User: The target is a DUF309 domain-containing protein from Megalodesulfovibrio gigas: MLLQAVAAFNARAYWDCHYLLEPLWLADRNPTRDFFKGLIQVAGGLYHVDRNNRAGAVSLLHKGPAYLRPFAPQCQGLDVAACRIQAAAVLEFVQAVPPALPLPALPDTLRPRL

The starting design is a 65-residue minibinder: MKYTKKQVKELMKKYPSKNKSDHSKEGLQEIEDRVEKAYANGEISEEQFQLIDDYFFGGDDFEDQ

The predicted pose of the binder on its target:
Amino acid sequence: MLLQAVAAFNARAYWDCHYLLEPLWLADRNPTRDFFKGLIQVAGGLYHVDRNNRAGAVSLLHKGPAYLRPFAPQCQGLDVAACRIQAAAVLEFVQAVPPALPLPALPDTLRPRL
Amino acid sequence: MKYTKKQVKELMKKYPSKNKSDHSKEGLQEIEDRVEKAYANGEISEEQFQLIDDYFFGGDDFEDQ
Repeated sequence: MLLQAVAAFNARAYWDCHYLLEPLWLADRNPTRDFFKGLIQVAGGLYHVDRNNRAGAVSLLHKGPAYLRPFAPQCQGLDVAACRIQAAAVLEFVQAVPPALPLPALPDTLRPRL
Repeated sequence: MKYTKKQVKELMKKYPSKNKSDHSKEGLQEIEDRVEKAYANGEISEEQFQLIDDYFFGGDDFEDQ
């Protein structure tokens, strides 16, 4: 269910969020399939930030918002425009950290909300 | 990115399963953790890691040969 996935995302349970979104993505045979893929990848990118996985975070926080672009500003009750902006801010934060250093804890003010 | 689904399938042979539907939520997370550790240990390249990771986050099922 999309609402359950949103609740998981907002609780910072990003692995749970992506797992809940995957059936929606697999079942969707319309262009909105990419809306779910984009959400999955934003959640996956944040999962990697929390696990100090720079490579995964950069990759998914770049790709996810790109998949979401056609669905801005709003899709299925979600503020896609805000989601893309917030994900881009996290990507900038990650990329500002020198690659030799571990990723610091993501500030609460940068945590995306759906 | 130039890796095909077939190339991802070959890389995934080093891990318990290449089919997401064969695993619980916790089982999939364990496989991802093993992939992350393999990358951290230098066992796979960043490019290979990103390919496998993309599969786990919104990738399609692989075609059977």

What is the site like?

Advisor: It is mostly helical, mixing aromatic target residues such as W15, W25, Y47 and H48 with charged ones such as E22, K37, R51 and K63. Every structure and binding outcome here is computed, with nothing measured. The starting design has no reliable predicted placement on the target.

User: Is Q29Y+E36K, in the binder's second helix, likely to hurt the interaction?

Advisor: Neither original residue has dependable contacts to compare. Yes, it likely hurts. The candidate's placement is also uncertain, so contacts cannot explain why.

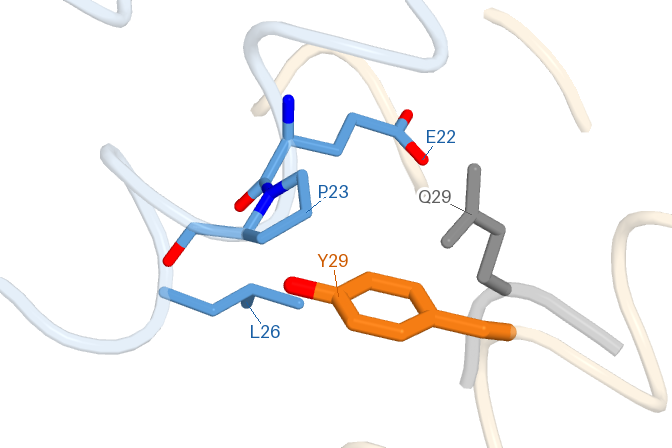
Q29Y near target E22, P23 and L26, with the old binder laid onto the new pose, the old side chain gray, the new one orange and target residues blue. Dashes in these pictures mark polar contacts in a single prediction; the text counts only contacts that most of the models share.

User: Good or bad for binding: L28M+Q29V, in the same helix?

Advisor: Bad, by prediction, again without a trustworthy pose to interpret.

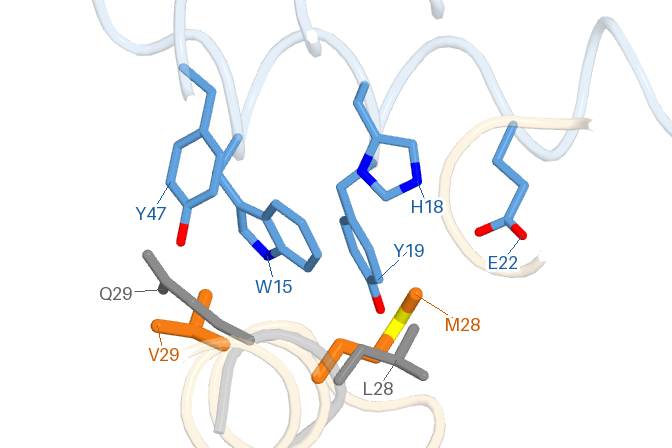
L28M+Q29V with target W15, H18, Y19, E22 and Y47.

User: Which way does affinity move with K25H+D60E, in helix 2 and a loop respectively?

Advisor: Predicted affinity stays about level, and the placement is still unresolved. The starting design remains the current lead.

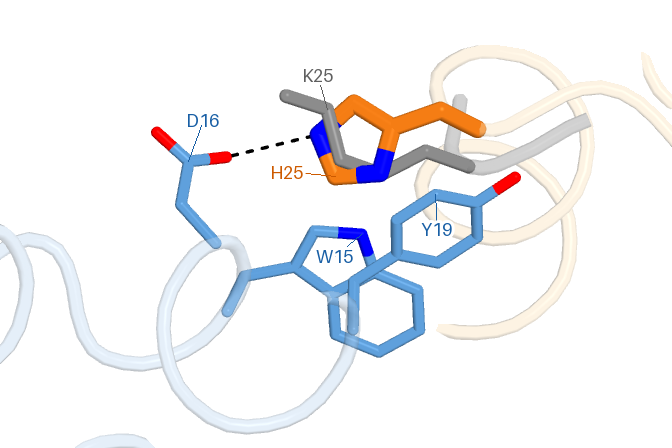
K25H with target W15, D16 and Y19.

User: True or false: Q29M+E36L binds less tightly than the current lead.

Advisor: True, it is predicted to bind less tightly. No settled pose offers a reason.

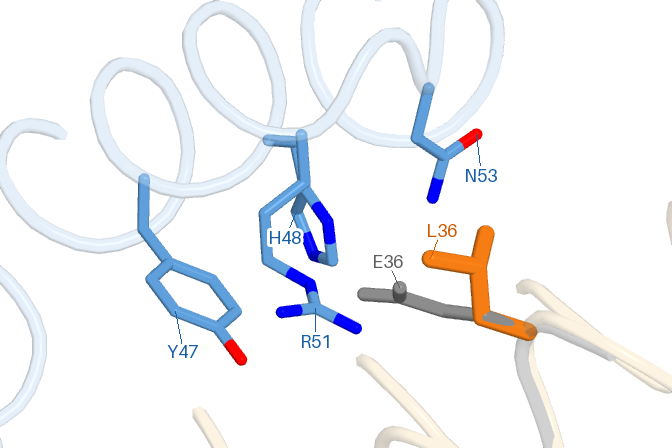
E36L with target Y47, H48, R51 and N53.

User: Would E36I+Y39F, both in helix 2, hurt the interaction?

Advisor: No, it should help, and it becomes the current lead. A credible pose appears, with binder I36 against target H48, R51 and N53, and binder F39 against target A55. A less polar helix face may settle there more easily, though neither change is isolated, and the similar E36L was part of a losing pair.

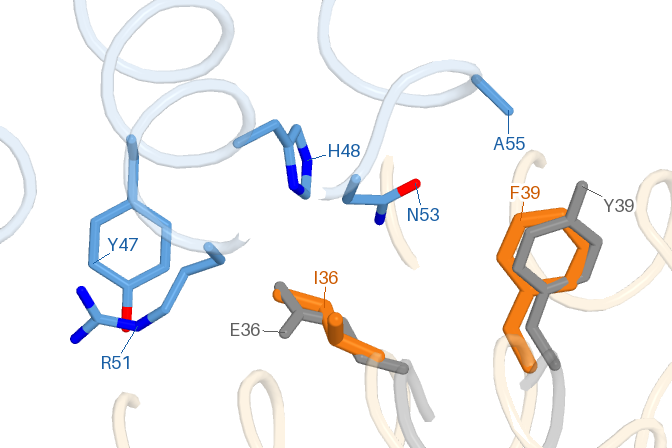
E36I+Y39F with target Y47, H48, R51, N53 and A55.

User: Binder D53, in helix 3, rests against target H48 and hydrogen-bonds to it. Is D53S good or bad?

Advisor: Very bad in the prediction, and the pose becomes unreliable. Serine is shorter and uncharged, so it probably cannot hold that histidine as aspartate does.

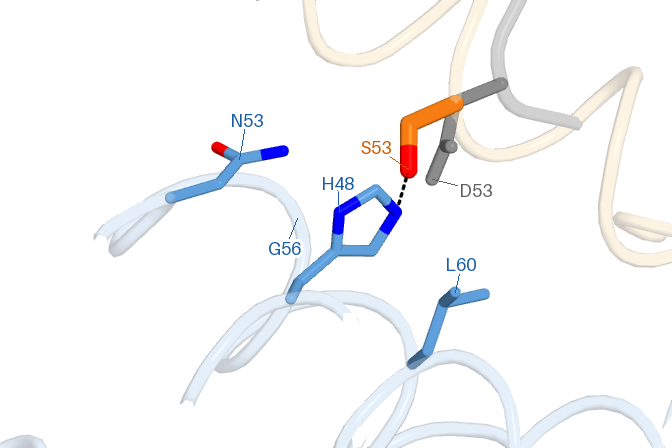
D53S with target H48, N53, G56 and L60.

User: In helix 2, binder E32 touches target W15, and binder F39 touches target A55. Where does affinity go with E32R+F39H?

Advisor: Sharply downward, as modelled, leaving no dependable pose. Reversing the charge at 32 or making 39 more polar could each be responsible.

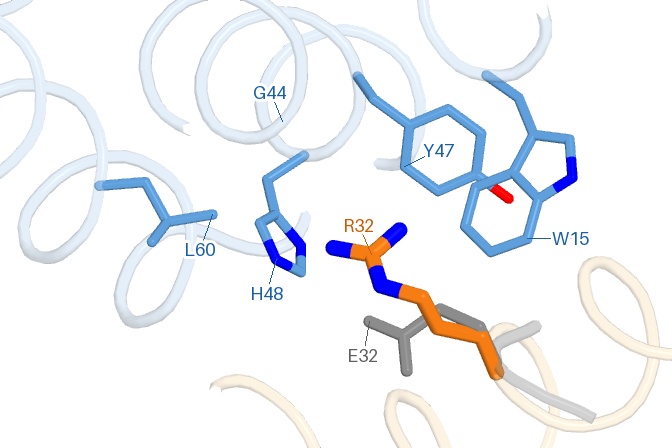
E32R with target W15, G44, Y47, H48 and L60.

User: Binder K25 lies against target W15, D16 and Y19, with a backbone hydrogen bond to W15 and a salt bridge to D16. Binder D54, in helix 3, pairs with target K63. True or false: K25Y+D54E weakens binding.

Advisor: True, predicted binding is far weaker, and the placement turns uncertain. Tyrosine cannot form lysine's salt bridge, and the longer glutamate may misalign the other one.

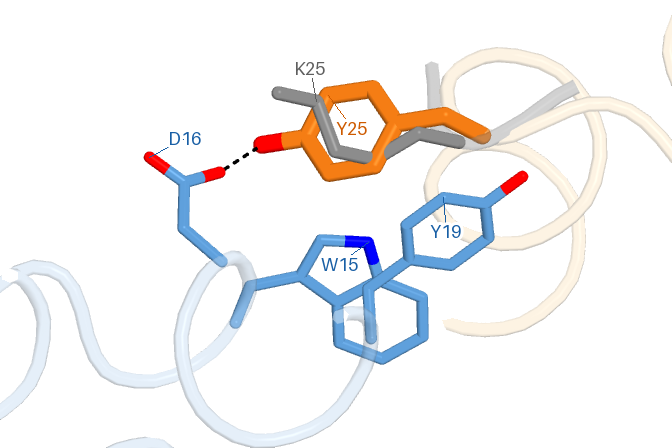
K25Y with target W15, D16 and Y19.

User: Binder loop residues Y3 and K18 make no lasting target contact. Is Y3R+K18E likely to hurt?

Advisor: No, it should actually help, and both changes carry forward. Neither new residue consistently reaches the target, and binder F49 loses contact with target N53, so the contacts leave this gain unexplained.

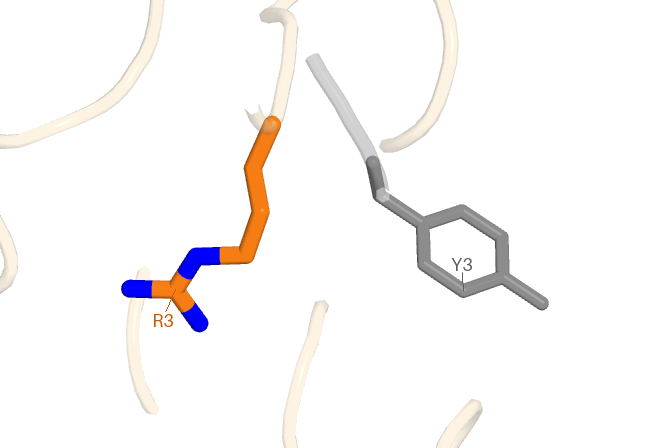
Y3R, with no target residue close enough to draw.

User: Binder Q29 touches target W15 and hydrogen-bonds to target Y47, while binder Q50, in helix 3, grazes target A55 and S59. Good or bad: Q29I+Q50H?

Advisor: Bad, by a large predicted margin. Binder I29 still meets target W15 and binder H50 rests on target A55, but the Y47 bond disappears. Binder K25 also loses its backbone bond to target W15, and binder I36 leaves target R51, suggesting that helix 2 sits less well.

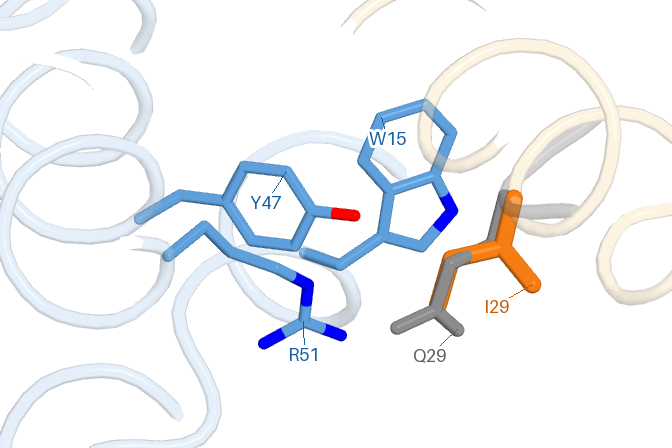
Q29I with target W15, Y47 and R51.

User: Binder F57, in helix 3, nestles among target W15, H18, I40, G44 and L60, with a backbone hydrogen bond to Q41. Binder K25 still pairs with target D16. Which way does K25Y+F57Y move affinity?

Advisor: Downward, in the prediction. Binder Y25 replaces the salt bridge with a hydrogen bond, binder Y57 loses target W15, and binder D60 loses target W25. The cost may come from the missing charge or from a hydroxyl entering a largely nonpolar pocket.

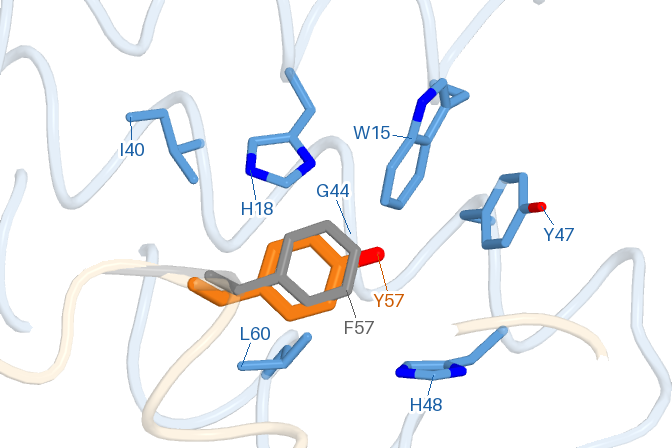
F57Y with target W15, H18, I40, G44 and L60.

User: Binder G59, in a loop, only brushes target W25. True or false: G59R binds less tightly than the current lead.

Advisor: False; it is predicted to bind more tightly, and it is kept. Binder R59 forms a salt bridge with target E22 and lies against W25. Binder D60 gains a hydrogen bond to target W25 and contact with R33, while binder D61 pairs with target K37. These gains apparently outweigh a lost backbone bond from binder G58 to K37.

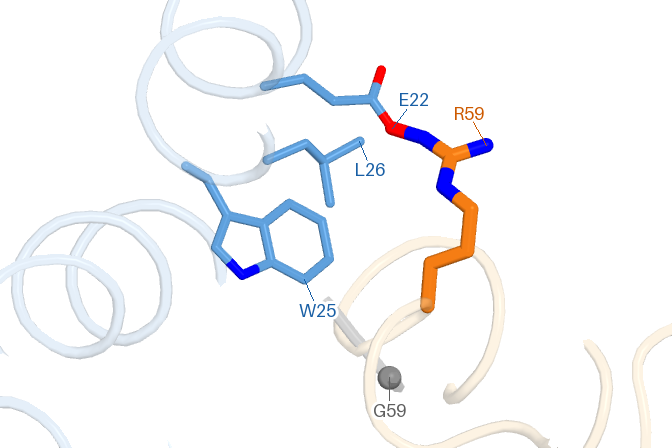
G59R with target E22, W25 and L26.

User: Binder Q29 and E32 both touch target W15, and Q29 hydrogen-bonds to target Y47. Is Q29K+E32L likely to hurt?

Advisor: No, it should help, and this candidate becomes the current lead. Both new side chains press against target W15 and Y47. Binder L28 gains contact with W15 as binder F57 loses it, and binder F49 reaches target A55. Leucine and lysine's hydrocarbon stem plausibly suit the aromatic patch, despite binder K29 sitting near the positive target R51. Neither change can be credited alone.

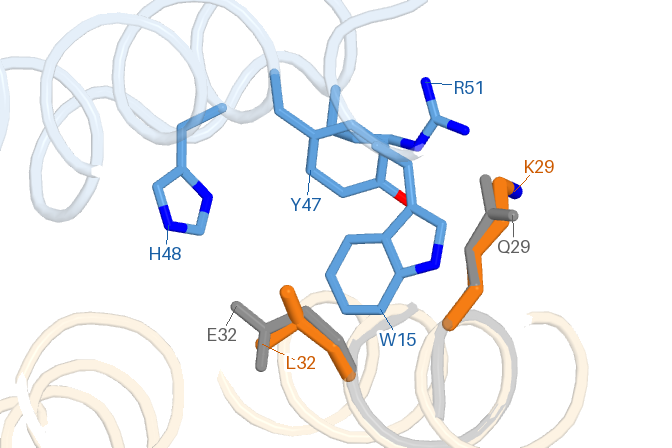
Q29K+E32L with target W15, Y47, H48 and R51.

User: Binder F49, in helix 3, covers target H48, N53, A55 and G56. Good or bad for binding: F49M?

Advisor: Bad, as computed. Methionine retains only target A55, suggesting that a broad ring fills this surface better than a flexible chain.

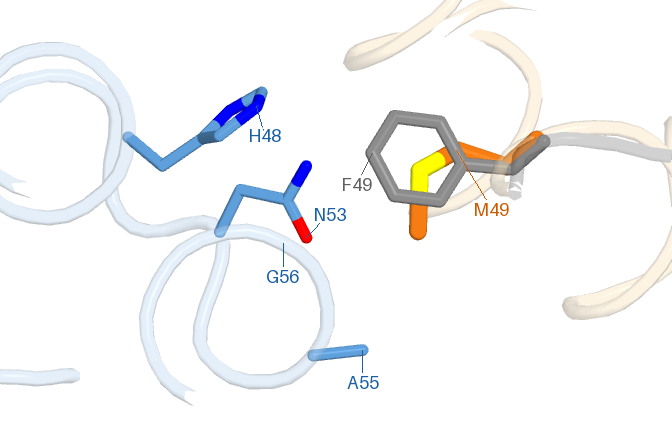
F49M with target H48, N53, A55 and G56.

User: Binder R59 pairs with target E22 and touches W25 and L26. Where does affinity go if it changes along with that ring, in F49M+R59K?

Advisor: Predicted affinity falls below the current lead's. Binder M49 only skims target H48 and N53, and binder K59 keeps target E22 and W25 but loses L26. Binder F39 gains target N53, while binder Q50 loses a hydrogen bond to target A55. F49M is unfavorable alone, so lysine's share is unclear.

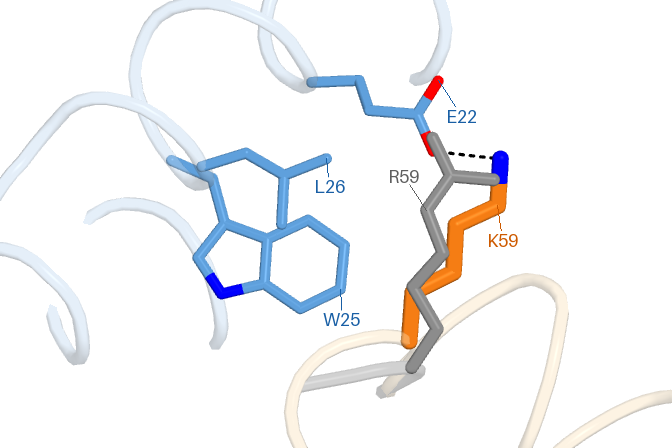
R59K with target E22, W25 and L26.

User: Binder Q50 hydrogen-bonds to target S59 and the backbone of target A55. True or false: Q50E+R59K binds less tightly than the current lead.

Advisor: True, according to the prediction. Binder E50 makes no stable contact, while binder K59 keeps target E22 and W25 and trades L26 for K37 and I40. Binder F49 loses target N53 and A55, and binder F57 trades target I40 for W15. Glutamate lacks glutamine's hydrogen-bond donor, which may explain the decline, though lysine could contribute.

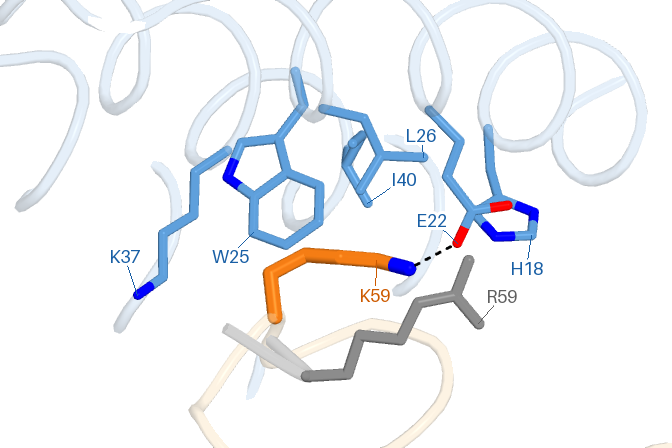
R59K with target H18, E22, W25, L26, K37 and I40.

User: Binder K29 lies on target W15 and Y47, near R51, and binder Q50 has those same hydrogen bonds. Would K29D+Q50E hurt?

Advisor: Yes, it likely hurts badly, and no reliable pose remains. The other Q50E candidate keeps its pose, so suspicion falls on K29D or the combination. Aspartate may be too short and polar for the aromatic patch, whatever its attraction to target R51.

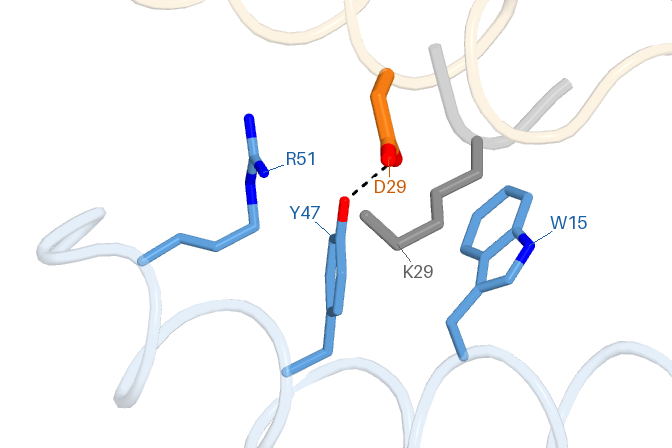
K29D with target W15, Y47 and R51.

User: Which design comes out best overall?

Advisor: The one carrying Y3R+K18E+Q29K+E32L+E36I+Y39F+G59R, which has a confidently modelled interface and is predicted to bind far better than the start: MKRTKKQVKELMKKYPSENKSDHSKEGLKEILDRVIKAFANGEISEEQFQLIDDYFFGRDDFEDQ

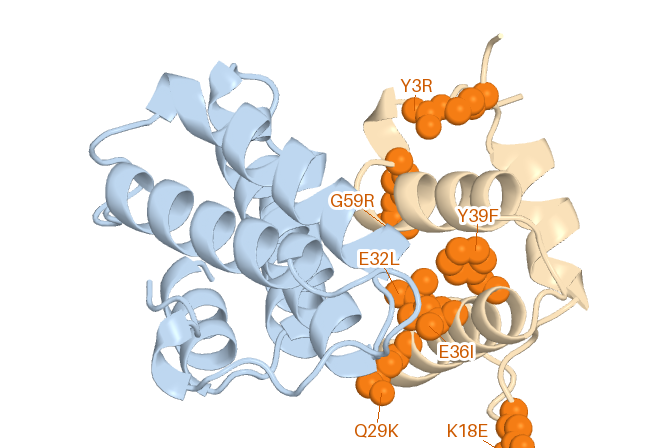
The final complex, with the target pale blue, the binder pale orange and side chains that differ from the start as orange spheres.

User: What does this target want from a binder?

Advisor: Along helix 2, the predictions favor hydrocarbon surface: binder L28, L32 and the stem of K29 over the target's W15 and Y47 patch, and binder I36 and F39 toward target H48 and A55. Binder K25 and D33 add salt bridges to target D16 and R51.

In helix 3, they favor phenylalanines at 49 and 57, an amide at 50 for target A55 and S59, and aspartates at 53 and 54 for target H48 and K63. In the following loop, they favor arginine at 59 for target E22 and W25, and acids at 60 and 61 for target R33 and K37.

The clearest evidence concerns binder F49, D53 and R59, where single changes argue against giving up the ring, the carboxylate or the long basic side chain. Paired changes also caution against acids at 29 and 50, tyrosines at 25 and 57, and arginine at 32 with histidine at 39.